The starting design is an antibody Fv set against a DUF1508 domain-containing protein from Pseudonocardiaceae.

Target sequence: MAVARFQIYRSSASGVTWRFLSANNRSLGQAVGGFPSVDACARAVAELRESLVNSTPALSRDTQLWSWRLRLGGTDLVVSSRRYHRRVQAQYACRSFLDLVGPAPVAAVEHF

Starting design: VH: QVQLQESGPGLVKPSQTLSLTCSFSGFSLTTSLTGAGWIRQPSGKGLEWLAYISYKGKTYYNPSLKSRLTISKDTSKNQVSLKITSVTAADTAVYFCARVYLRFGDYWGQGTLVTVSS VL: DIQMTQSTSSLSASVGDRVTITCRASQRISTNLAWYQQKPGKAVKLLIYYVFLLQSGVPSRFSGSGSGTDYTLTISSLQQEDFATYFCQQLYSYPYTFGQGTKLEIK

Computed backbone of the complex, before any changes:
């Protein structure tokens, strides 16, 4: 049985990055960009966790689709992994991320 | 399930120190991004934010109470305490503890009445 | 300190009515606002955080809106159990002050 968690993984396109997975292994949120190493990504997740208390959610609409973001001082820290047809779906997804993120562990994928 | 229970003296004489304890169950005070706070409500009045302690133990206080407040936690007992020194009748209120997640009091106790009287 | 003003201290309405409760901050708080419900003898309940995010277990008839200094809580179809006092709270800067409260009375 999986738990909601940060997952650090390596992408051939963008290098090392993280995503936040629900217990059903659905990606809810992700890093805005990539990182030069697993250690840098892990530090970024730790810094994100410390910054969440001061961050603010925002909803945005682009080409008829909704997304959510968490922002600190005008900088996006987290972006939703999906886009949604209805605003209320994006709201629910953002709430789900915020409800799960505090106790969630960090896992690194050993195979890319 | 998350539960919070305040414990306090009921009656305190002026100039004494008021001590309150909040016991938590259903989560640990070591949980990331999760702290505890105290709020009070004088009879027939609004809510007054008093103090917050983070999961790492950093403390924050309402400056209007001029450092009469001390918040502390005991993670081994899963408890948070509040002390208010030099109490007066103005400190008579219902005192609530709350779990604070990402700055928001997402679970509150039912409150405990403290009366400051001779 | 940031002052939070709920201009209406008491509001009467009937079951089924749409009710709006307002809250004004003394400065911009950038959507750092929560709404709470208080009933006598019961623990205070978080309804909405970050202006528009509904807390788990809160009925969908509750919603929030606003930005800058002006914020609202809306109950789209008032129910008997919604008789309570409602508080806003700013979470922009310490101390995290509350509004004075709006008591909602059911006719």
């Amino acid at each position: 049985m999986a738990v909601a968690r940060f997952q650090i993984y390596r992408s051939s396109a963008s290098g090392v990055t993280w995503r936040f997975l629900s217990a059903n292994n659905r990606s809810l949120g992700q890093a805005v960009g990539g990182f030069p190493s697993v250690d840098a990504c892990a530090r970024a997740v730790a810094e994100l966790r410390e910054s969440l208390v001061n961050s603010t959610p925002a909803l945005s609409r682009d080409t008829q689709l909704w997304s959510w973001r968490l922002r600190l001082g005008g900088t996006d820290l987290v972006v939703s992994s999906r886009r949604y047809h209805r605003r209320v779906q994006a709201q629910y997804a953002c709430r789900s991320f915020l409800d799960l993120v505090g106790p969630a562990p960090v896992a690194a994928v050993e195979h890319f | 399930q998350v539960q919070l229970q305040e414990s306090g003296p009921g009656l305190v004489k002026p100039s004494q120190t008021l001590s309150l304890t909040c016991s938590f169950s259903g989560f640990s005070l070591t949980t990331s991004l999760t702290g505890a706070g105290w709020i009070r409500q004088p009879s027939g009045k609004g809510l007054e934010w008093l103090a917050y302690i983070s999961y790492k133990g950093k403390t924050y206080y309402n400056p209007s109470l001029k450092s009469r407040l001390t918040i502390s936690k005991d993670t081994s007992k899963n408890q948070v305490s509040l002390k208010i020194t030099s109490v007066t009748a103005a400190d008579t209120a219902v005192y609530f503890c709350a779990r604070v997640y990402l700055r928001f009091g997402d679970y509150w106790g039912q409150g405990t009445l403290v009366t400051v009287s001779s | 300190d940031i002052q939070m003003t709920q201009s209406t201290s008491s509001l009467s309405a009937s079951v089924g009515d749409r009710v709006t409760i307002t809250c004004r901050a003394s400065q911009r708080i950038s959507t750092n606002l929560a709404w709470y419900q208080q009933k006598p003898g019961k623990a205070v309940k978080l309804l909405i955080y970050y202006v528009f995010l509904l807390q788990s277990g809160v009925p969908s008839r509750f919603s929030g809106s606003g930005s800058g200094t002006d914020y609202t809580l809306t109950i789209s179809s008032l129910q008997q159990e919604d008789f309570a006092t409602y508080f806003c709270q700013q979470l922009y800067s310490y101390p995290y002050t509350f509004g004075q409260g709006t008591k909602l009375e059911i006719k």

All structures and binding effects described here are computed, not measured. Residues are numbered sequentially along each chain, and the antibody's are marked heavy or light.

The Fv sits across two target helices and a short strand. In CDR-H3, heavy Tyr101, Leu102 and Arg103 cover target Leu52, Val53, Leu98 and Gly102, while heavy Tyr55 and Lys56 reach target Glu50. In CDR-L2, light Tyr50, Phe52 and Leu53 lie along target Pro57, Leu59 and the helix bearing Gln91 and Cys94.

What happens with light Gln55 to Arg, at a CDR-L2 position that only grazes target Arg95? Predicted affinity increases, and this variant becomes the running best. The arginine also only grazes target Arg95, so the contacts do not explain the gain.

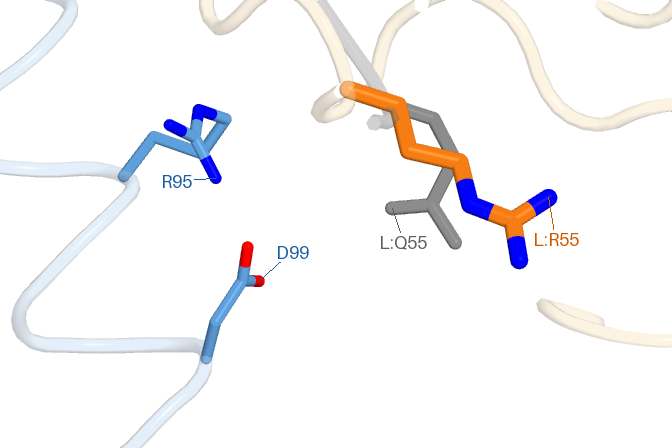
Light Gln55 to Arg beside target Arg95 and Asp99, with the old side chain gray, the new one orange and the target's residues blue. Dashes in these pictures mark polar contacts in a single prediction; the description keeps to bonds found in a majority of the models.

Light Phe52, in the same loop, rests against target Pro57, Leu59 and Gln91. What does light Phe52 to Trp do? Predicted affinity stays about level, and the running best keeps phenylalanine. Tryptophan meets the same residues, which suggests that its extra ring finds little more to cover.

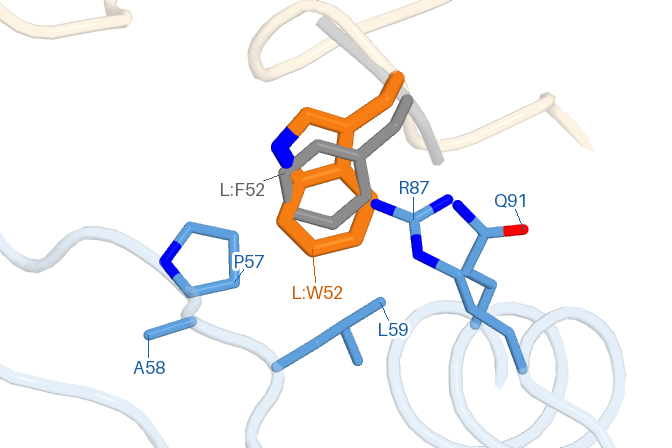
Light Phe52 to Trp, with target Pro57, Leu59 and Gln91.

In CDR-L1, light Asn32 makes faint contact with target Thr56. How does light Asn32 to Phe fare? The modelled interaction gets much stronger, and the mutation is carried forward. The ring lies against target Asn54 and Thr56, and heavy Arg103 gains a hydrogen bond to target Asn54. Meanwhile, heavy Leu102 loses its packing with target Val53, and light Tyr50 gives up target Thr56 and a hydrogen bond to the target Ser55 backbone. Filling this loosely covered spot probably outweighs those losses.

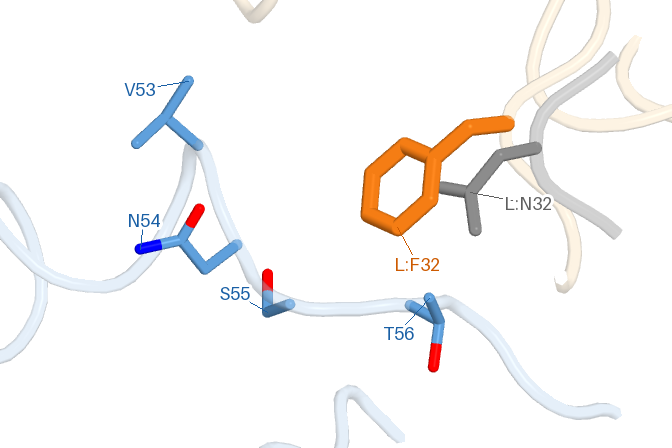
Light Asn32 to Phe, with target Asn54, Ser55 and Thr56.

Heavy Tyr101 presses on target Leu98 and Gly102 and hydrogen-bonds to their backbones. What follows from heavy Tyr101 to Val? The variant comes out far behind in the prediction and is set aside. It cannot be placed reliably on the target, so its contacts are unknown. A short side chain with no hydrogen-bond donor presumably cannot serve the carbonyls at this helix end.

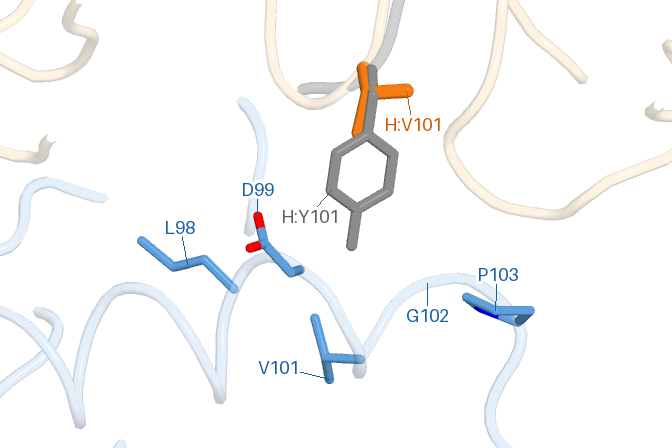
Heavy Tyr101 to Val, with target Leu98, Gly102 and Pro103.

What about light Leu53 to Pro, where the leucine nestles among target Pro57, Gln91 and Cde94's stretch of helix? Predicted affinity decreases sharply, and leucine stays. No dependable pose emerges. Proline has less reach and restricts the backbone, so it may both leave a gap and distort CDR-L2.

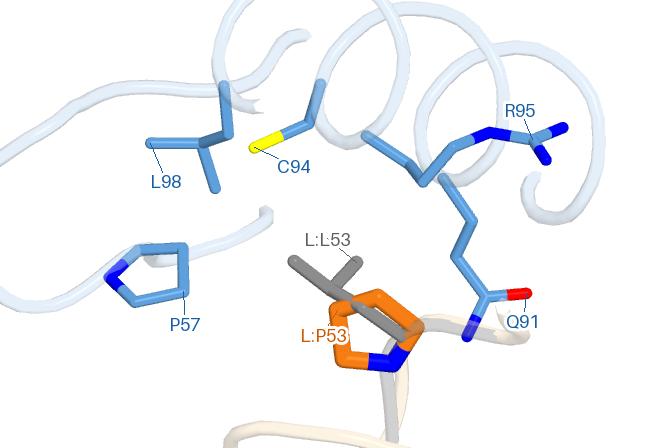
Light Leu53 to Pro, laid onto the earlier design's pose, with target Pro57, Gln91 and Cys94.

Heavy Tyr55 in CDR-H2 hydrogen-bonds to target Glu50, and heavy Leu102 leans on target Leu52. How do heavy Tyr55 to Asp and heavy Leu102 to Thr do together? The modelled interaction gets weaker, and neither is kept. Aspartate has no lasting target contact, and threonine merely brushes target Leu52 and Val53. Repulsion from the glutamate and reduced hydrophobic contact are both plausible, but this step cannot separate them.

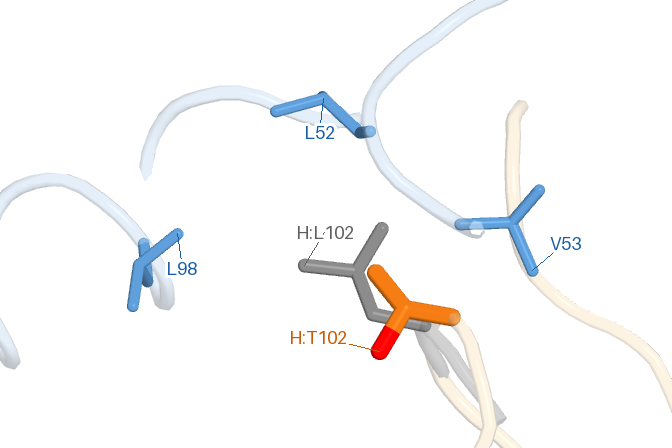
Heavy Leu102 to Thr, with target Leu52, Val53 and Leu98.

Return to heavy Tyr101, with its packing and hydrogen bonds at target Leu98 and Gly102. Where does heavy Tyr101 to His land? It comes out about even in the prediction, so tyrosine remains. Histidine retains only the hydrogen bond to the target Leu98 backbone. Elsewhere, heavy Leu102 regains target Val53, and light Phe52 loses a backbone hydrogen bond to target Gln91. Set beside valine, this suggests that the position needs a ring able to donate a hydrogen bond.

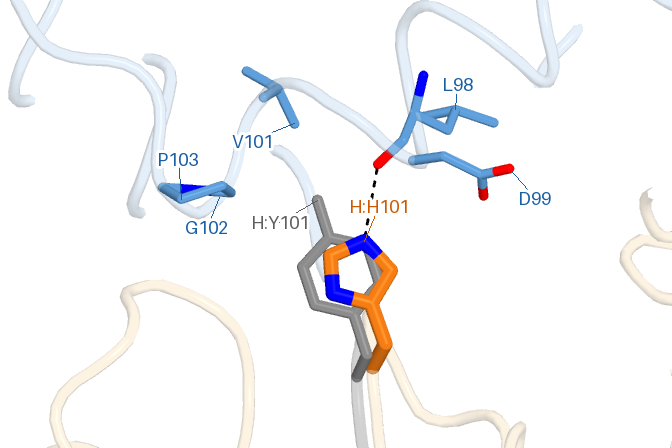
Heavy Tyr101 to His, with target Leu98, Gly102 and Pro103.

Light Thr31 skims target Thr56 and Pro57, while light Phe32 covers target Asn54 and Thr56. What comes of light Thr31 to Trp with light Phe32 to Leu? The pair falls far behind the running best in the prediction and is dropped. Tryptophan hardly reaches target Pro57, and leucine hardly reaches target Thr56. Losing the phenylalanine ring is a likely cause, given its earlier effect, though the bulky tryptophan may contribute.

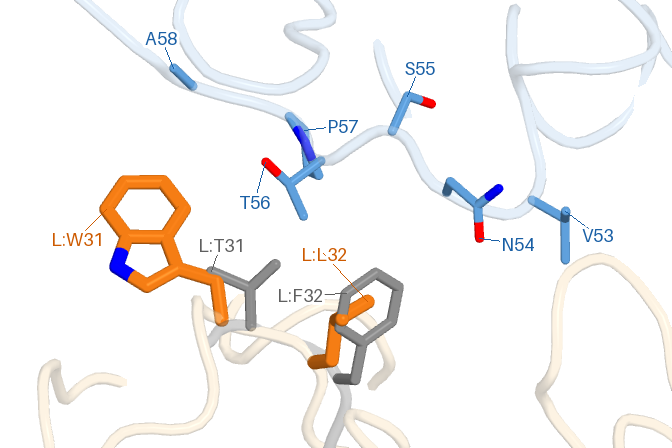
Light Thr31 to Trp and light Phe32 to Leu, with target Asn54, Thr56 and Pro57.

Heavy Ser32 in CDR-H1 lightly touches target Gly102, and light Val51 in CDR-L2 has no consistent partner on the target. What would you expect from heavy Ser32 to Pro with light Val51 to Ala? Predicted affinity increases, and both join the running best. The proline settles against target Pro103, while the alanine still has no steady contact. Light Tyr50 recovers target Thr56, and light Phe52 loses its backbone hydrogen bond to target Gln91. The proline contact may help, as may a subtle adjustment of CDR-L2, but neither mutation can take the credit alone.

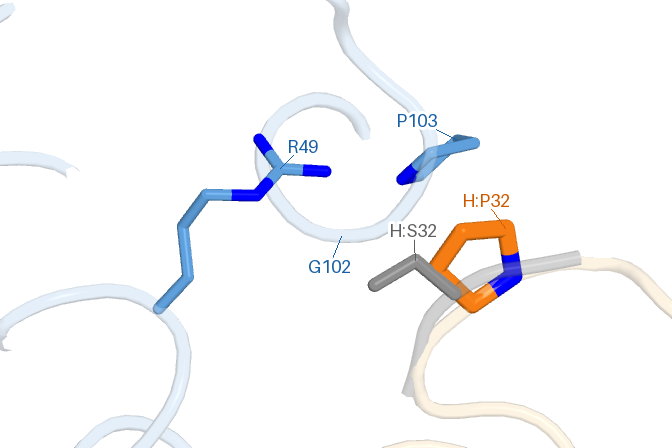
Heavy Ser32 to Pro, with target Arg49, Gly102 and Pro103.

Light Tyr49, a framework residue, lies against target Arg95 and hydrogen-bonds to target Asp99. What happens when light Tyr49 to Phe removes its hydroxyl? The modelled interaction is about as strong as before, and tyrosine is retained. The ring still meets target Arg95, but the bond to Asp99 is gone. Backbone hydrogen bonds appear from light Phe52 to target Gln91 and from light Arg55 to target Arg95, so the loss may be either minor or offset.

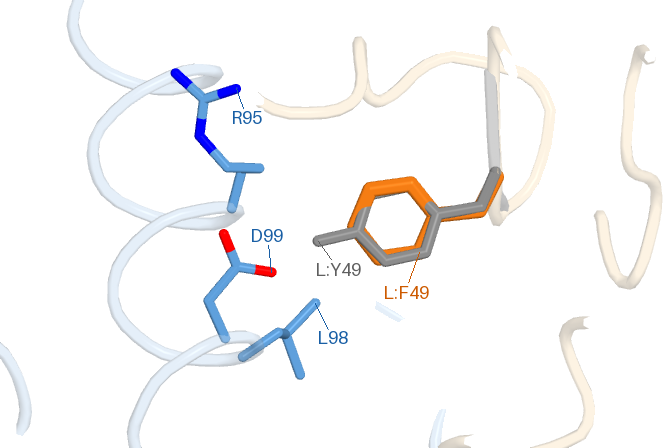
Light Tyr49 to Phe, with target Arg95, Leu98 and Asp99.

Heavy Leu33 in CDR-H1 contacts target Leu52 and Gly102, and light Phe52 now contacts target Pro57 and Leu59. How does the design respond to heavy Leu33 to Gln with light Phe52 to Gln? Predicted affinity hardly moves, and the running best stands. Heavy Gln33 keeps target Gly102 and hydrogen-bonds to the target Arg49 backbone, while light Gln52 hydrogen-bonds to target Arg87 and Gln91. These bonds, with added packing by neighbouring residues, may repay the lost hydrophobic contact, although one mutation could also be masking the other.

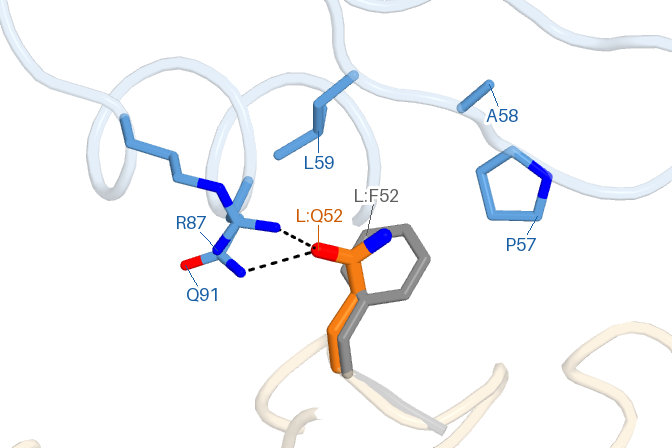
Light Phe52 to Gln, with target Pro57, Leu59, Arg87 and Gln91.

What does heavy Leu102 to Lys do, given that the leucine sits against target Leu52? Predicted affinity decreases, so the mutation is left out. Lysine keeps that contact and adds a hydrogen bond to the target Leu98 backbone, but heavy Tyr101 no longer packs against that residue. Burying a charge probably costs more than the bond returns, and a preference for a nonpolar side chain would also fit the threonine step.

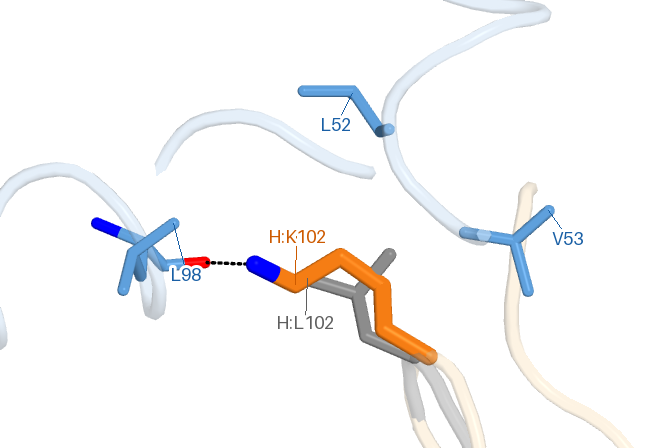
Heavy Leu102 to Lys, with target Leu52, Val53 and Leu98.

Light Leu54 in CDR-L2 hydrogen-bonds to target Arg95 through its own backbone. What is the effect of light Leu54 to Asn? The prediction puts the two about level, and leucine stays. The bond persists, and light Phe52 regains its backbone bond to target Gln91. A contact made by the main chain probably depends little on the side chain.

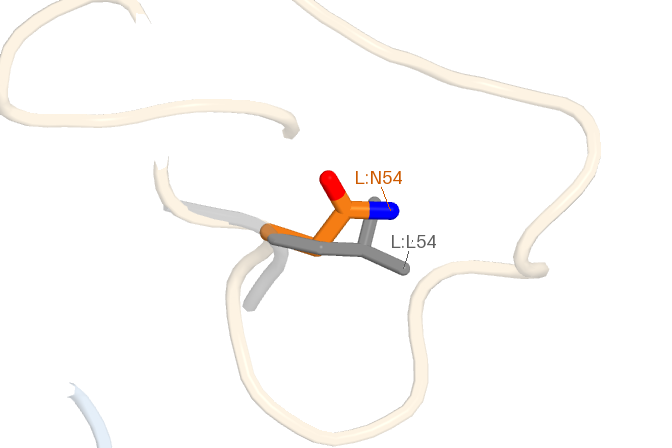
Light Leu54 to Asn, with no target residue close enough to be drawn.

Heavy Arg103 rests on target Val53 and hydrogen-bonds to its backbone and to target Asn54, while light Tyr50 spans target Thr56, Pro57 and Leu98. How does heavy Arg103 to Gly with light Tyr50 to Trp turn out? The modelled interaction gets much weaker, and both are discarded. There is no trustworthy pose to inspect. Glycine removes a well-connected side chain and tryptophan may crowd its site, so either or both could be responsible.

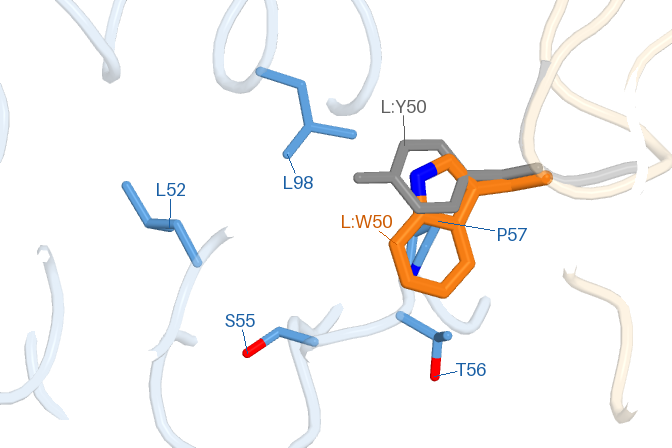
Light Tyr50 to Trp, laid onto the earlier design's pose, with target Thr56, Pro57 and Leu98.

And what of light Leu53 to Phe, at the position bordered by target Pro57, Gln91 and Cys94? It comes out far behind in the prediction, leaving the running best unchanged. The ring keeps those partners and adds target Arg95, and new contacts form elsewhere, yet light Phe52 loses its packing with target Pro57 and Leu59. The larger side chain seems to displace its neighbour. Taken with proline, this points to a site suited to leucine's size and shape.

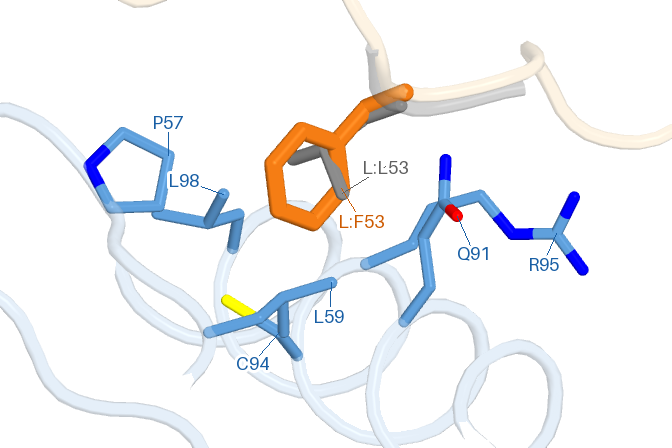
Light Leu53 to Phe, with target Pro57, Leu59, Gln91, Cys94 and Arg95.

The best design overall carries light Gln55 to Arg, light Asn32 to Phe, heavy Ser32 to Pro and light Val51 to Ala. It comes out far ahead of the start in the prediction, and its interface is modelled with confidence.

Final design: VH: QVQLQESGPGLVKPSQTLSLTCSFSGFSLTTPLTGAGWIRQPSGKGLEWLAYISYKGKTYYNPSLKSRLTISKDTSKNQVSLKITSVTAADTAVYFCARVYLRFGDYWGQGTLVTVSS VL: DIQMTQSTSSLSASVGDRVTITCRASQRISTFLAWYQQKPGKAVKLLIYYAFLLRSGVPSRFSGSGSGTDYTLTISSLQQEDFATYFCQQLYSYPYTFGQGTKLEIK

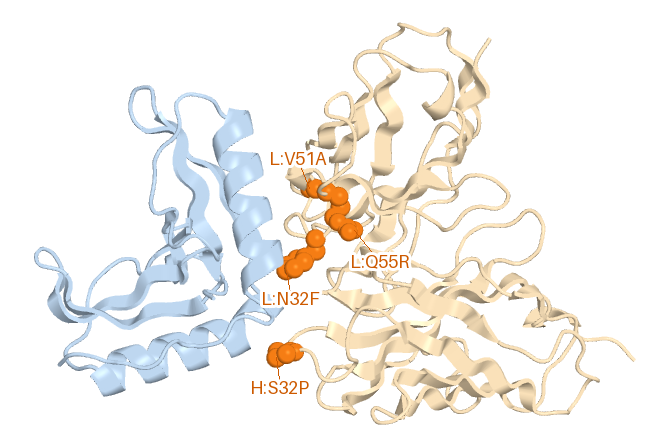
The whole final complex, with the target pale blue, the binder pale orange and the side chains that differ from the start as orange spheres.

So what does this target want from a binder? The predictions favor an aromatic ring at light 32 over target Asn54 and Thr56, and leucine at light 53 among target Pro57, Gln91 and Cys94. In CDR-H3, they favor a hydrogen-bonding ring at heavy 101 facing the target Leu98 backbone, and a nonpolar side chain at heavy 102 against target Leu52. They also favor light Arg55, for unclear reasons, and heavy Pro32 with light Ala51 as a pair. Heavy Arg103, heavy Tyr55 and light Tyr50 look worth keeping, though each is changed only alongside another mutation, and the salt bridge from heavy Lys56 to target Glu50 is untested.

Light 49, 52 and 54 tolerate the substitutions tried, as does heavy 33 within a pair. For predicted affinity, the changes to avoid are a small aliphatic residue at heavy 101, a positive charge at heavy 102, and either proline or a bulky ring at light 53.